A protein surface rich in arginine poses a chemical problem for any binder: its long, flexible, positively charged side chains are well solvated, and whatever covers them must make up for the water it displaces. The site considered here, on a DUF3263 domain-containing protein from Microbacteriaceae, mixes such residues with polar and nonpolar ones across helices and a short loop. The binder is an antibody Fv with a heavy chain (HC) and a light chain (LC), each numbered sequentially as shown. All structures and binding effects described here are computed, and none is measured experimentally.

Target sequence: MGEAERAGADGTPVGPAPATGLSDRDRAVLDFEARGWKHAGAKEQAIRSQFGLSAARYYQLLGRVIESPAALVHDPMLVRRLQRVRADRLEARTERLRPPR

Starting Fv: VH: QVQLVQSGAEVKKPGASVKVSCKASGYTFTFDDINWVRQATGQGLEWMGWIDPESGSTGYAQKFQGRVTMTRNTSISTAYMELSSLRSEDTAVYYCARPPPDIPGPNFDYWGQGTTVTVSS VL: QSVLTQPPSVSAAPGQKVTISCSGSSSNIGNGVVSWYQQLPGTAPKLLIYDNSERPSGIPDRFSGSKSGTSATLGITGLQTGDEADYYCGTLDSSSSPGLVFGGGTKLTVL

Structure prediction before any mutation:
Amino acid sequence: MGEAERAGADGTPVGPAPATGLSDRDRAVLDFEARGWKHAGAKEQAIRSQFGLSAARYYQLLGRVIESPAALVHDPMLVRRLQRVRADRLEARTERLRPPR
Amino acid sequence: QVQLVQSGAEVKKPGASVKVSCKASGYTFTFDDINWVRQATGQGLEWMGWIDPESGSTGYAQKFQGRVTMTRNTSISTAYMELSSLRSEDTAVYYCARPPPDIPGPNFDYWGQGTTVTVSS
Amino acid sequence: QSVLTQPPSVSAAPGQKVTISCSGSSSNIGNGVVSWYQQLPGTAPKLLIYDNSERPSGIPDRFSGSKSGTSATLGITGLQTGDEADYYCGTLDSSSSPGLVFGGGTKLTVL
Repeated sequence: MGEAERAGADGTPVGPAPATGLSDRDRAVLDFEARGWKHAGAKEQAIRSQFGLSAARYYQLLGRVIESPAALVHDPMLVRRLQRVRADRLEARTERLRPPR
Repeated sequence: QVQLVQSGAEVKKPGASVKVSCKASGYTFTFDDINWVRQATGQGLEWMGWIDPESGSTGYAQKFQGRVTMTRNTSISTAYMELSSLRSEDTAVYYCARPPPDIPGPNFDYWGQGTTVTVSS
Repeated sequence: QSVLTQPPSVSAAPGQKVTISCSGSSSNIGNGVVSWYQQLPGTAPKLLIYDNSERPSGIPDRFSGSKSGTSATLGITGLQTGDEADYYCGTLDSSSSPGLVFGGGTKLTVL
């Protein structure tokens, strides 16, 4: 993790990042993705119960988590796969706004 | 900026229904859930449910299942909560709330001003 | 009958420190993140802490949060008379009543 300061999505300065670790929430997101979901409806229900998020907000969070260097260190194969899936979805449609319509 | 403006106070008799509105401004209404939370006088906060304004999907706390209906009208950026079969213990301030745009999760940083509902005979 | 247990009240003098506890279970705090809310008399709640320990913009660093196991703690240092309020913890609960749960609230008195 570099020493460069970053601004959040709204321009608010982000405080010092955790050195190289994943937060508990970020780890839970990766563990959730590692389960191998077959059905979108079941996944969205589980997202509600575990994270309290709409699918659109969850995928926004996931996009930020998988760009973290700590996430890549934690599970490089999962993270690279998720990055590839996200890139494919962005070419077809925007994932950060709402769940698939 | 983000603002949630609720309808005015209501006085109801037991057995009636109440419908509280929550008009959103300063953001894209369909961007995130609207949650409803109530608070009886001198009591704590009680979550009632959420509505996803994009789809109209809802999730209700078990205590209110069967008595609460949450809806929205996206053309006027307004969410609604209707509670039926009112009892005196439903006397409370009812709030709508949502998370900030840049902090995902059920973290309610924007709250309506509250709507007092009084149920008395 | 709150799922999350908070002390009903705490008090301390201006300038001092206070902590407010929030006790839950593995179905809520143990498996999730905790938010804290301040409610001044006659007003809507205000978010103080999210994701266990993060502060929204505009919340001074004398407010802090932490989580250990199935318990969470709000810390307030440099107490001011304007901190006199009710404080609530909140988190998701995955048990047979799924959804958001709040603690019963703690009334902070600044003497």

Each round places a mutation in the template, meaning the best design so far, and compares the variant with it.

Round 1 makes HC Glu54Arg in CDR-H2, and predicted binding is weaker. The glutamate has no persistent partner on the target, and the arginine variant cannot be placed reliably, so direct contacts do not explain the result. Reversing a charge from negative to positive may be unfavorable near so many target arginines. The template keeps glutamate.

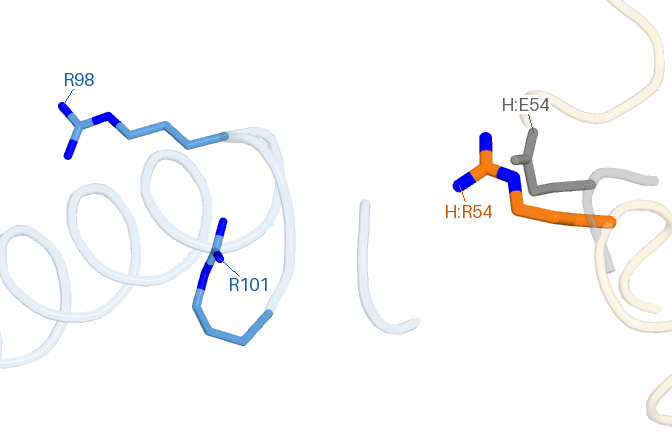
HC Glu54Arg with target Arg98 and Arg101; in the close-ups, the old side chain is gray, the new one orange and target residues blue. The close-ups each come from a single predicted structure, whose polar contacts are dashed; the discussion ignores those that don't recur across predictions.

With HC Trp50Asp in round 2, computed binding goes down sharply. This CDR-H2 tryptophan lies against target Arg48, and a broad, electron-rich indole ring suits an arginine side chain. The variant has no dependable binding geometry, which suggests that a small carboxylate cannot replace that surface despite its complementary charge. Tryptophan stays.

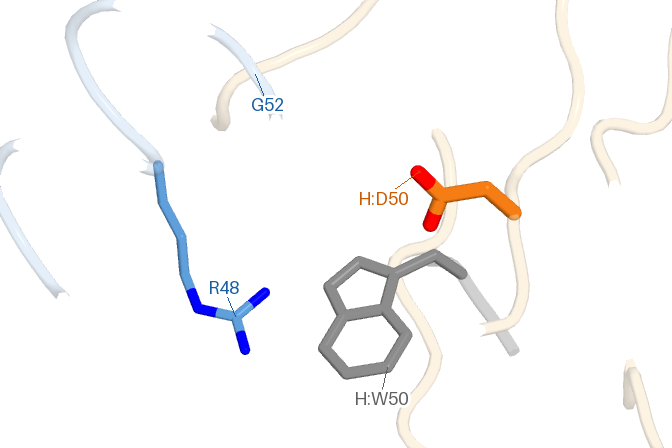
HC Trp50Asp with target Arg48 and Gly52.

Round 3 tests LC Asp51Pro, and the predicted effect is strongly negative. In the template, this CDR-L2 aspartate rests against target Arg25 and forms a salt bridge with it. Proline removes the charge and restricts the backbone, either of which could explain why the modelled complex becomes uncertain. The mutation is dropped.

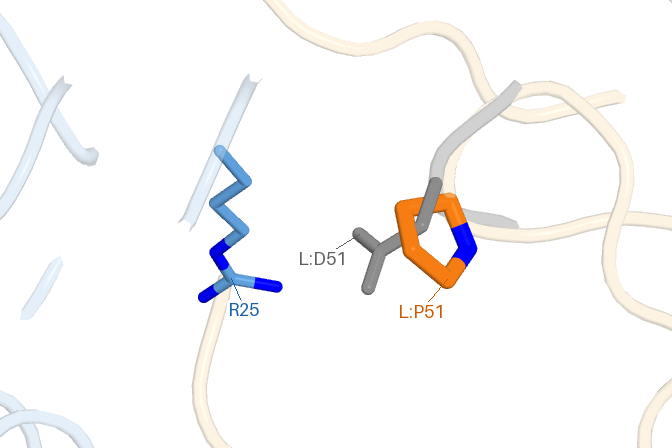
LC Asp51Pro with target Arg25, the variant superimposed on the template's pose.

LC Leu92Gln, in round 4, is expected to hurt binding severely. From CDR-L3, the leucine covers target Phe51 and Gly52, a nonpolar patch where a helix gives way to the loop. Glutamine is similar in size but ends in a polar amide, probably a poor match for that patch. No reliable pose emerges, and leucine is retained.

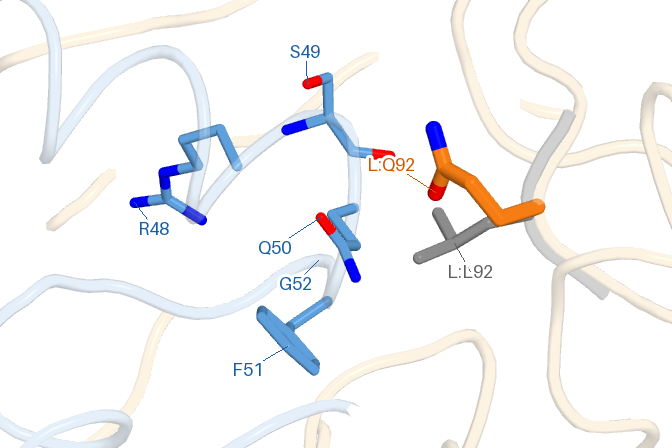
LC Leu92Gln with target Arg48 through Gly52, the variant superimposed on the template's pose.

In round 5, HC Pro104Tyr makes predicted binding much weaker. This CDR-H3 proline sits against target Leu61 and Arg64 while its backbone hydrogen-bonds to target Arg25. Tyrosine is bulkier and leaves the main chain freer, so it may disturb both the fit and the loop's shape. The variant's placement is unresolved, and the template is unchanged.

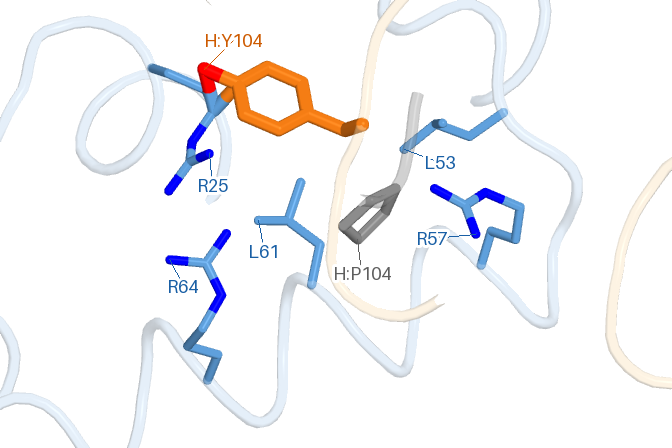
HC Pro104Tyr with target residues including Arg25, Leu61 and Arg64.

Round 6 introduces HC Asp33Tyr, with a large negative predicted effect. The aspartate, in CDR-H1, forms a salt bridge with target Arg48, the arginine that HC Trp50 also touches. The variant gives no trustworthy complex to inspect, but a further aromatic ring seems a poor exchange for the arginine's countercharge. Aspartate remains.

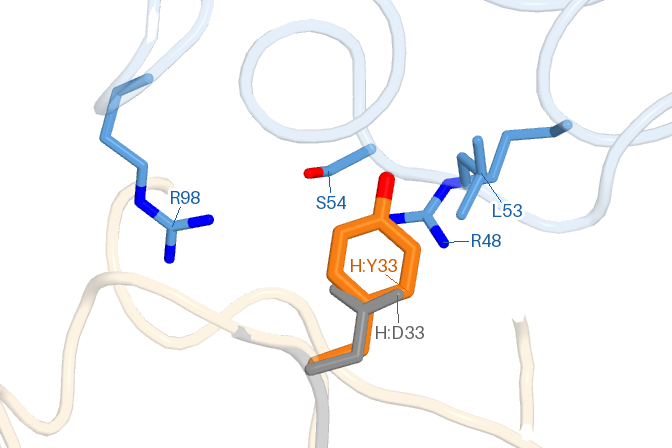
HC Asp33Tyr with target Arg48, Leu53, Ser54 and Arg98, the variant superimposed on the template's pose.

The neighboring mutation HC Asp32Pro follows in round 7, and computed binding goes down steeply. The aspartate lies against target Arg57 and pairs with its charge. With proline, the position of the Fv on the target is uncertain. Loss of the salt bridge and distortion of CDR-H1 are both plausible causes, and this mutation cannot separate them. It is not kept.

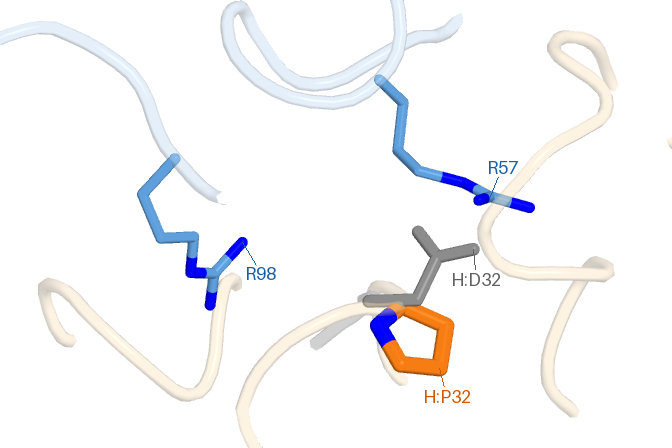
HC Asp32Pro with target Arg57 and Arg98, the variant superimposed on the template's pose.

Round 8 makes HC Pro106Phe, which is expected to hurt greatly. This CDR-H3 proline meets target Gly52, whose lack of a side chain allows a close approach to the backbone. A phenyl ring may be too large there, or the loop may depend on proline's rigidity. The variant lacks a well-defined pose and is set aside.

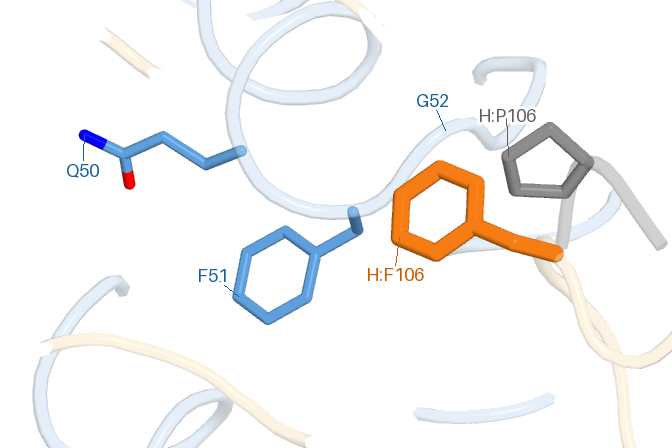
HC Pro106Phe with target Gln50, Phe51 and Gly52.

For HC Pro106His in round 9, predicted binding is weaker, though by less than with phenylalanine. The proline that touches target Gly52 again gives way to a flat ring, now smaller and more polar, and again the complex is poorly defined. Together these rounds suggest a preference for proline's compact, constrained shape, which the template retains.

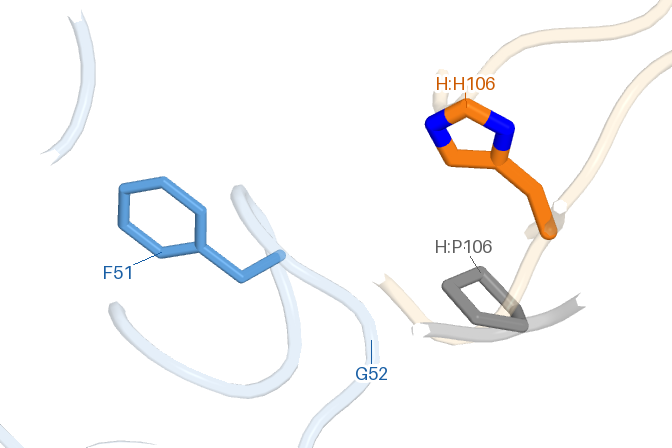
HC Pro106His with target Phe51 and Gly52.

Round 10 tests HC Pro104Gln, and its predicted effect is strongly negative. Glutamine could in principle hydrogen-bond to nearby target arginines, but no credible bound arrangement appears. Its flexible side chain probably cannot reproduce the fit of the proline ring against target Leu61 and Arg64. Proline stays.

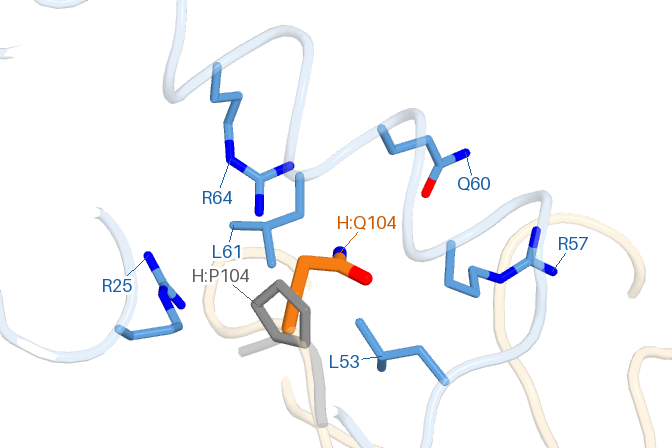
HC Pro104Gln with target residues including Arg25, Gln60, Leu61 and Arg64.

With HC Pro104Asp in round 11, computed binding goes down by a wide margin. An acid might seem suited to a position that touches target Arg25 and Arg64, yet the variant cannot be positioned with confidence and is discarded. Aromatic, neutral polar and acidic replacements all fare alike, which points to proline's shape and backbone constraint as the likely requirement.

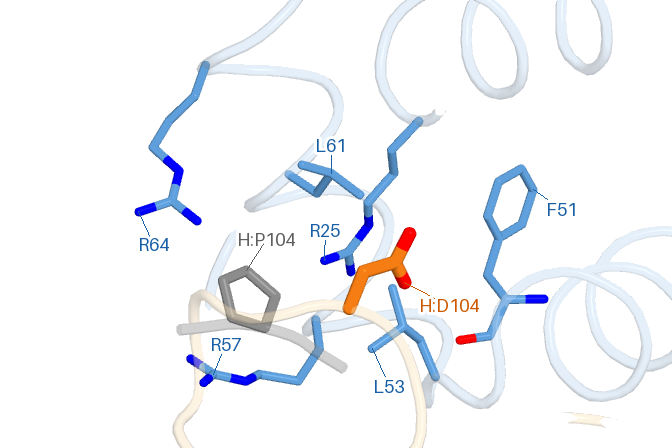
HC Pro104Asp with target residues including Arg25, Arg57 and Arg64, the variant superimposed on the template's pose.

Round 12 introduces HC Phe31Asp, and predicted binding is stronger. The CDR-H1 phenylalanine only grazes target Arg57 and Gln60, whereas the aspartate makes a backbone hydrogen bond with Arg57. The mutation also trades a little-used hydrophobic ring for a negative charge near that arginine, which may add to the benefit. This variant becomes the template.

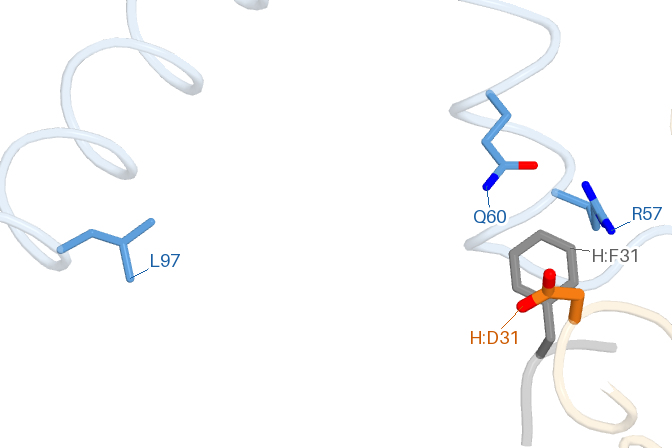
HC Phe31Asp with target Arg57, Gln60 and Leu97.

Round 13 repeats HC Pro104Gln on the new template, where predicted binding is again much weaker. Here the proline still hydrogen-bonds through its backbone to target Arg25 and touches target Leu61, while the glutamine variant has no settled pose. The change in CDR-H1 apparently does not relax the demands on CDR-H3, and proline is kept.

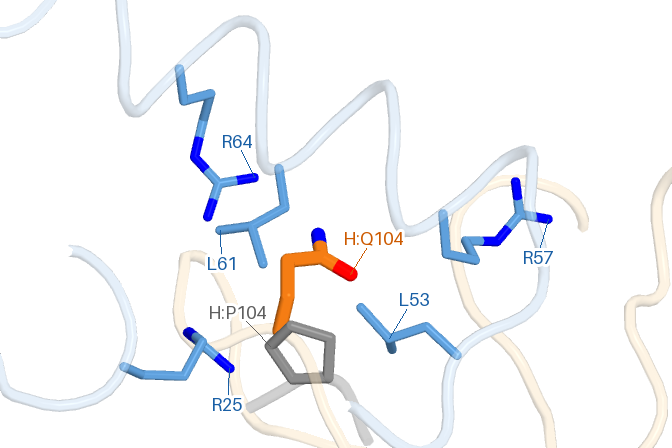
HC Pro104Gln with target residues including Arg25, Leu53 and Leu61.

LC Leu100Phe, in round 14, has a positive predicted effect. Neither residue at this CDR-L3 position makes lasting contact with the target, and HC Pro106 loses its contact with target Gly52, so the contacts do not account for the gain. An indirect effect on loop packing within the Fv is possible. The phenylalanine is carried forward.

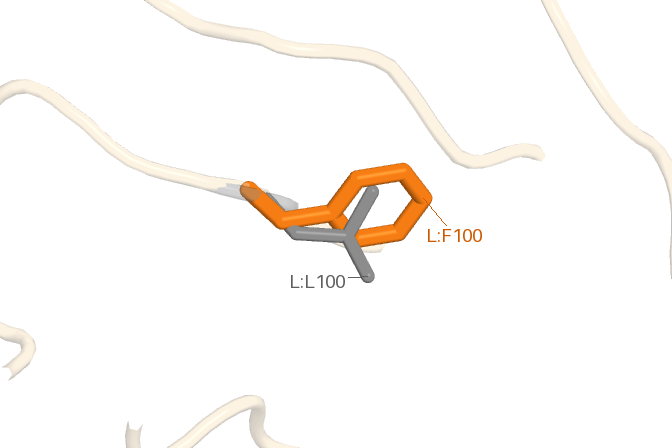
LC Leu100Phe, with no target residue near enough to be drawn.

Round 15 makes LC Val33Leu in CDR-L1, and computed binding goes up. Both side chains lie against target Asp24 and Arg25, but leucine reaches farther and may fit their aliphatic portions better. Elsewhere, target Arg57 exchanges its packing and salt bridge with HC Asp32 for a salt bridge with HC Asp52 and a backbone hydrogen bond with HC Thr30. LC Leu92 also loses touch with target Gly52. The benefit may therefore not be purely local. Leucine joins the template.

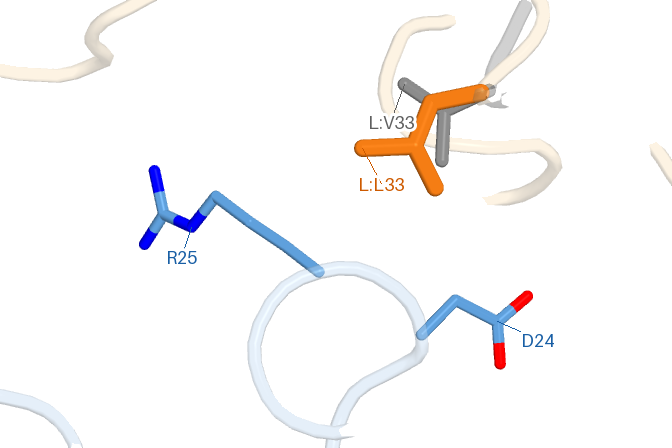
LC Val33Leu with target Asp24 and Arg25.

In round 16, LC Gly32Lys is expected to help. The CDR-L1 glycine has no regular target contact, whereas lysine lies against target Gln50. No salt bridge to the lysine appears, so its reach may matter more than its charge. LC Leu92 gives up a contact with target Gln50 and regains Gly52, while target Arg57 leaves HC Thr30 and Asp52 to pair again with HC Asp32. The mutation is adopted.

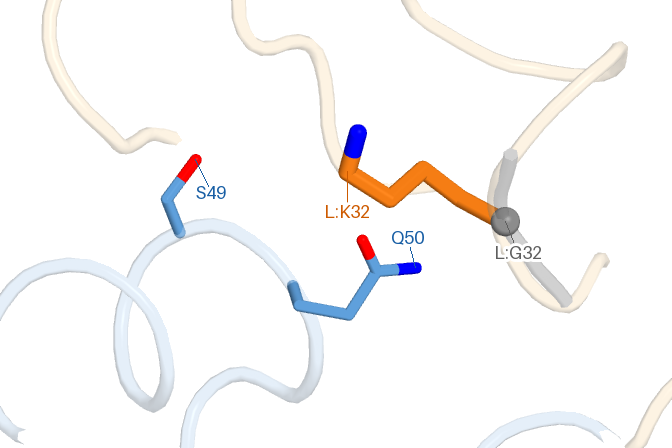
LC Gly32Lys with target Ser49 and Gln50.

Round 17 tests LC Leu33Thr, and predicted binding is weaker. Threonine still touches target Asp24 and Arg25, but HC Pro104 no longer rests against that arginine. Like valine, threonine is short and branched close to the backbone, so both comparisons suggest that the longer leucine better completes the packing around target Arg25. Leucine is retained.

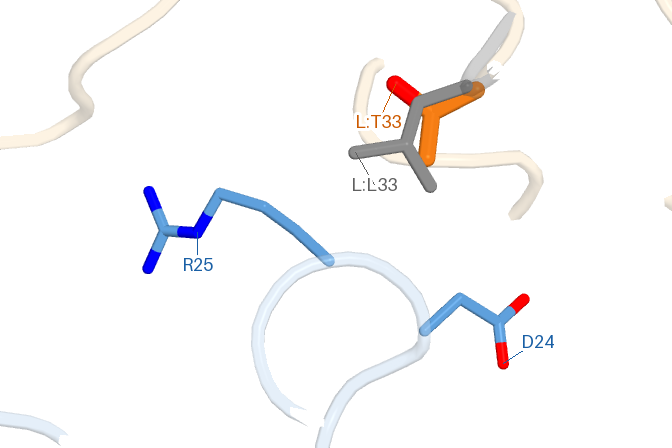
LC Leu33Thr with target Asp24 and Arg25, the template superimposed on the variant's pose.

With LC Pro98Asn in round 18, computed binding is essentially unchanged. The CDR-L3 proline has no consistent target partner, while asparagine reaches target Ser49, and HC Pro104 gains contact with target Arg57. These additions bring no net predicted benefit, perhaps because a more flexible loop offsets them. The template keeps proline.

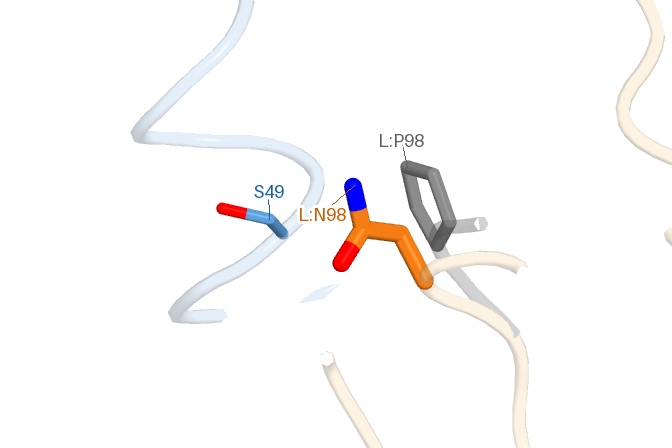
LC Pro98Asn with target Ser49, the template superimposed on the variant's pose.

The best design overall is the template from round 16, carrying HC Phe31Asp + LC Gly32Lys + LC Val33Leu + LC Leu100Phe. Its predicted binding is much stronger than that of the starting Fv, and its interface is modelled with confidence.

Final Fv: VH: QVQLVQSGAEVKKPGASVKVSCKASGYTFTDDDINWVRQATGQGLEWMGWIDPESGSTGYAQKFQGRVTMTRNTSISTAYMELSSLRSEDTAVYYCARPPPDIPGPNFDYWGQGTTVTVSS VL: QSVLTQPPSVSAAPGQKVTISCSGSSSNIGNKLVSWYQQLPGTAPKLLIYDNSERPSGIPDRFSGSKSGTSATLGITGLQTGDEADYYCGTLDSSSSPGFVFGGGTKLTVL

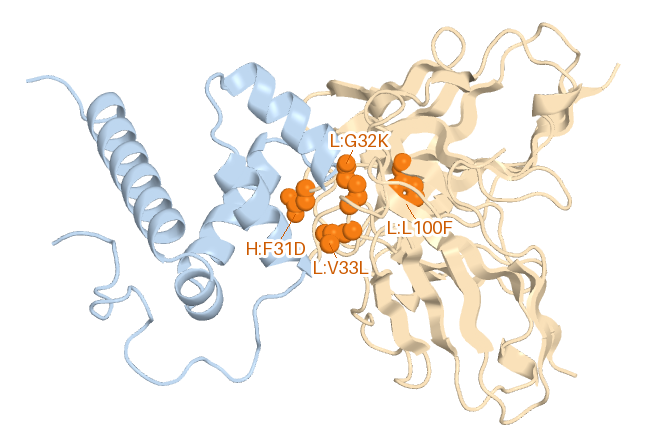
The whole final complex, with the target pale blue, the binder pale orange and side chains that differ from the start shown as orange spheres.

Against this target, the predictions favor a binder that meets the arginines with both negative charge and close packing. Target Arg48 takes a carboxylate from HC Asp33 and an aromatic surface from HC Trp50. Target Arg57 is served by acidic CDR-H1 residues, with a salt bridge to HC Asp32 and a backbone hydrogen bond to HC Asp31. Target Arg25 pairs with LC Asp51 and is flanked by HC Pro104 and LC Leu33, where leucine is preferred to valine or threonine. The patch at target Phe51 and Gly52 favors a nonpolar partner, LC Leu92, and target Gln50 a long side chain such as LC Lys32. Phenylalanine is preferred to leucine at LC 100 for reasons the contacts leave open. LC Asn31 and Asn52 add modelled hydrogen bonds to target Gln50 and Asp24, respectively, although neither position is tested.

The predictions disfavor removing the salt-bridging aspartates, placing arginine at HC 54, putting polar residues in place of HC Trp50 or LC Leu92, and replacing the prolines at HC 104 and 106. Acidic residues are not favored everywhere on this basic surface: where a ring supplies the fit, as at HC 50 and 104, aspartate is expected to weaken binding greatly.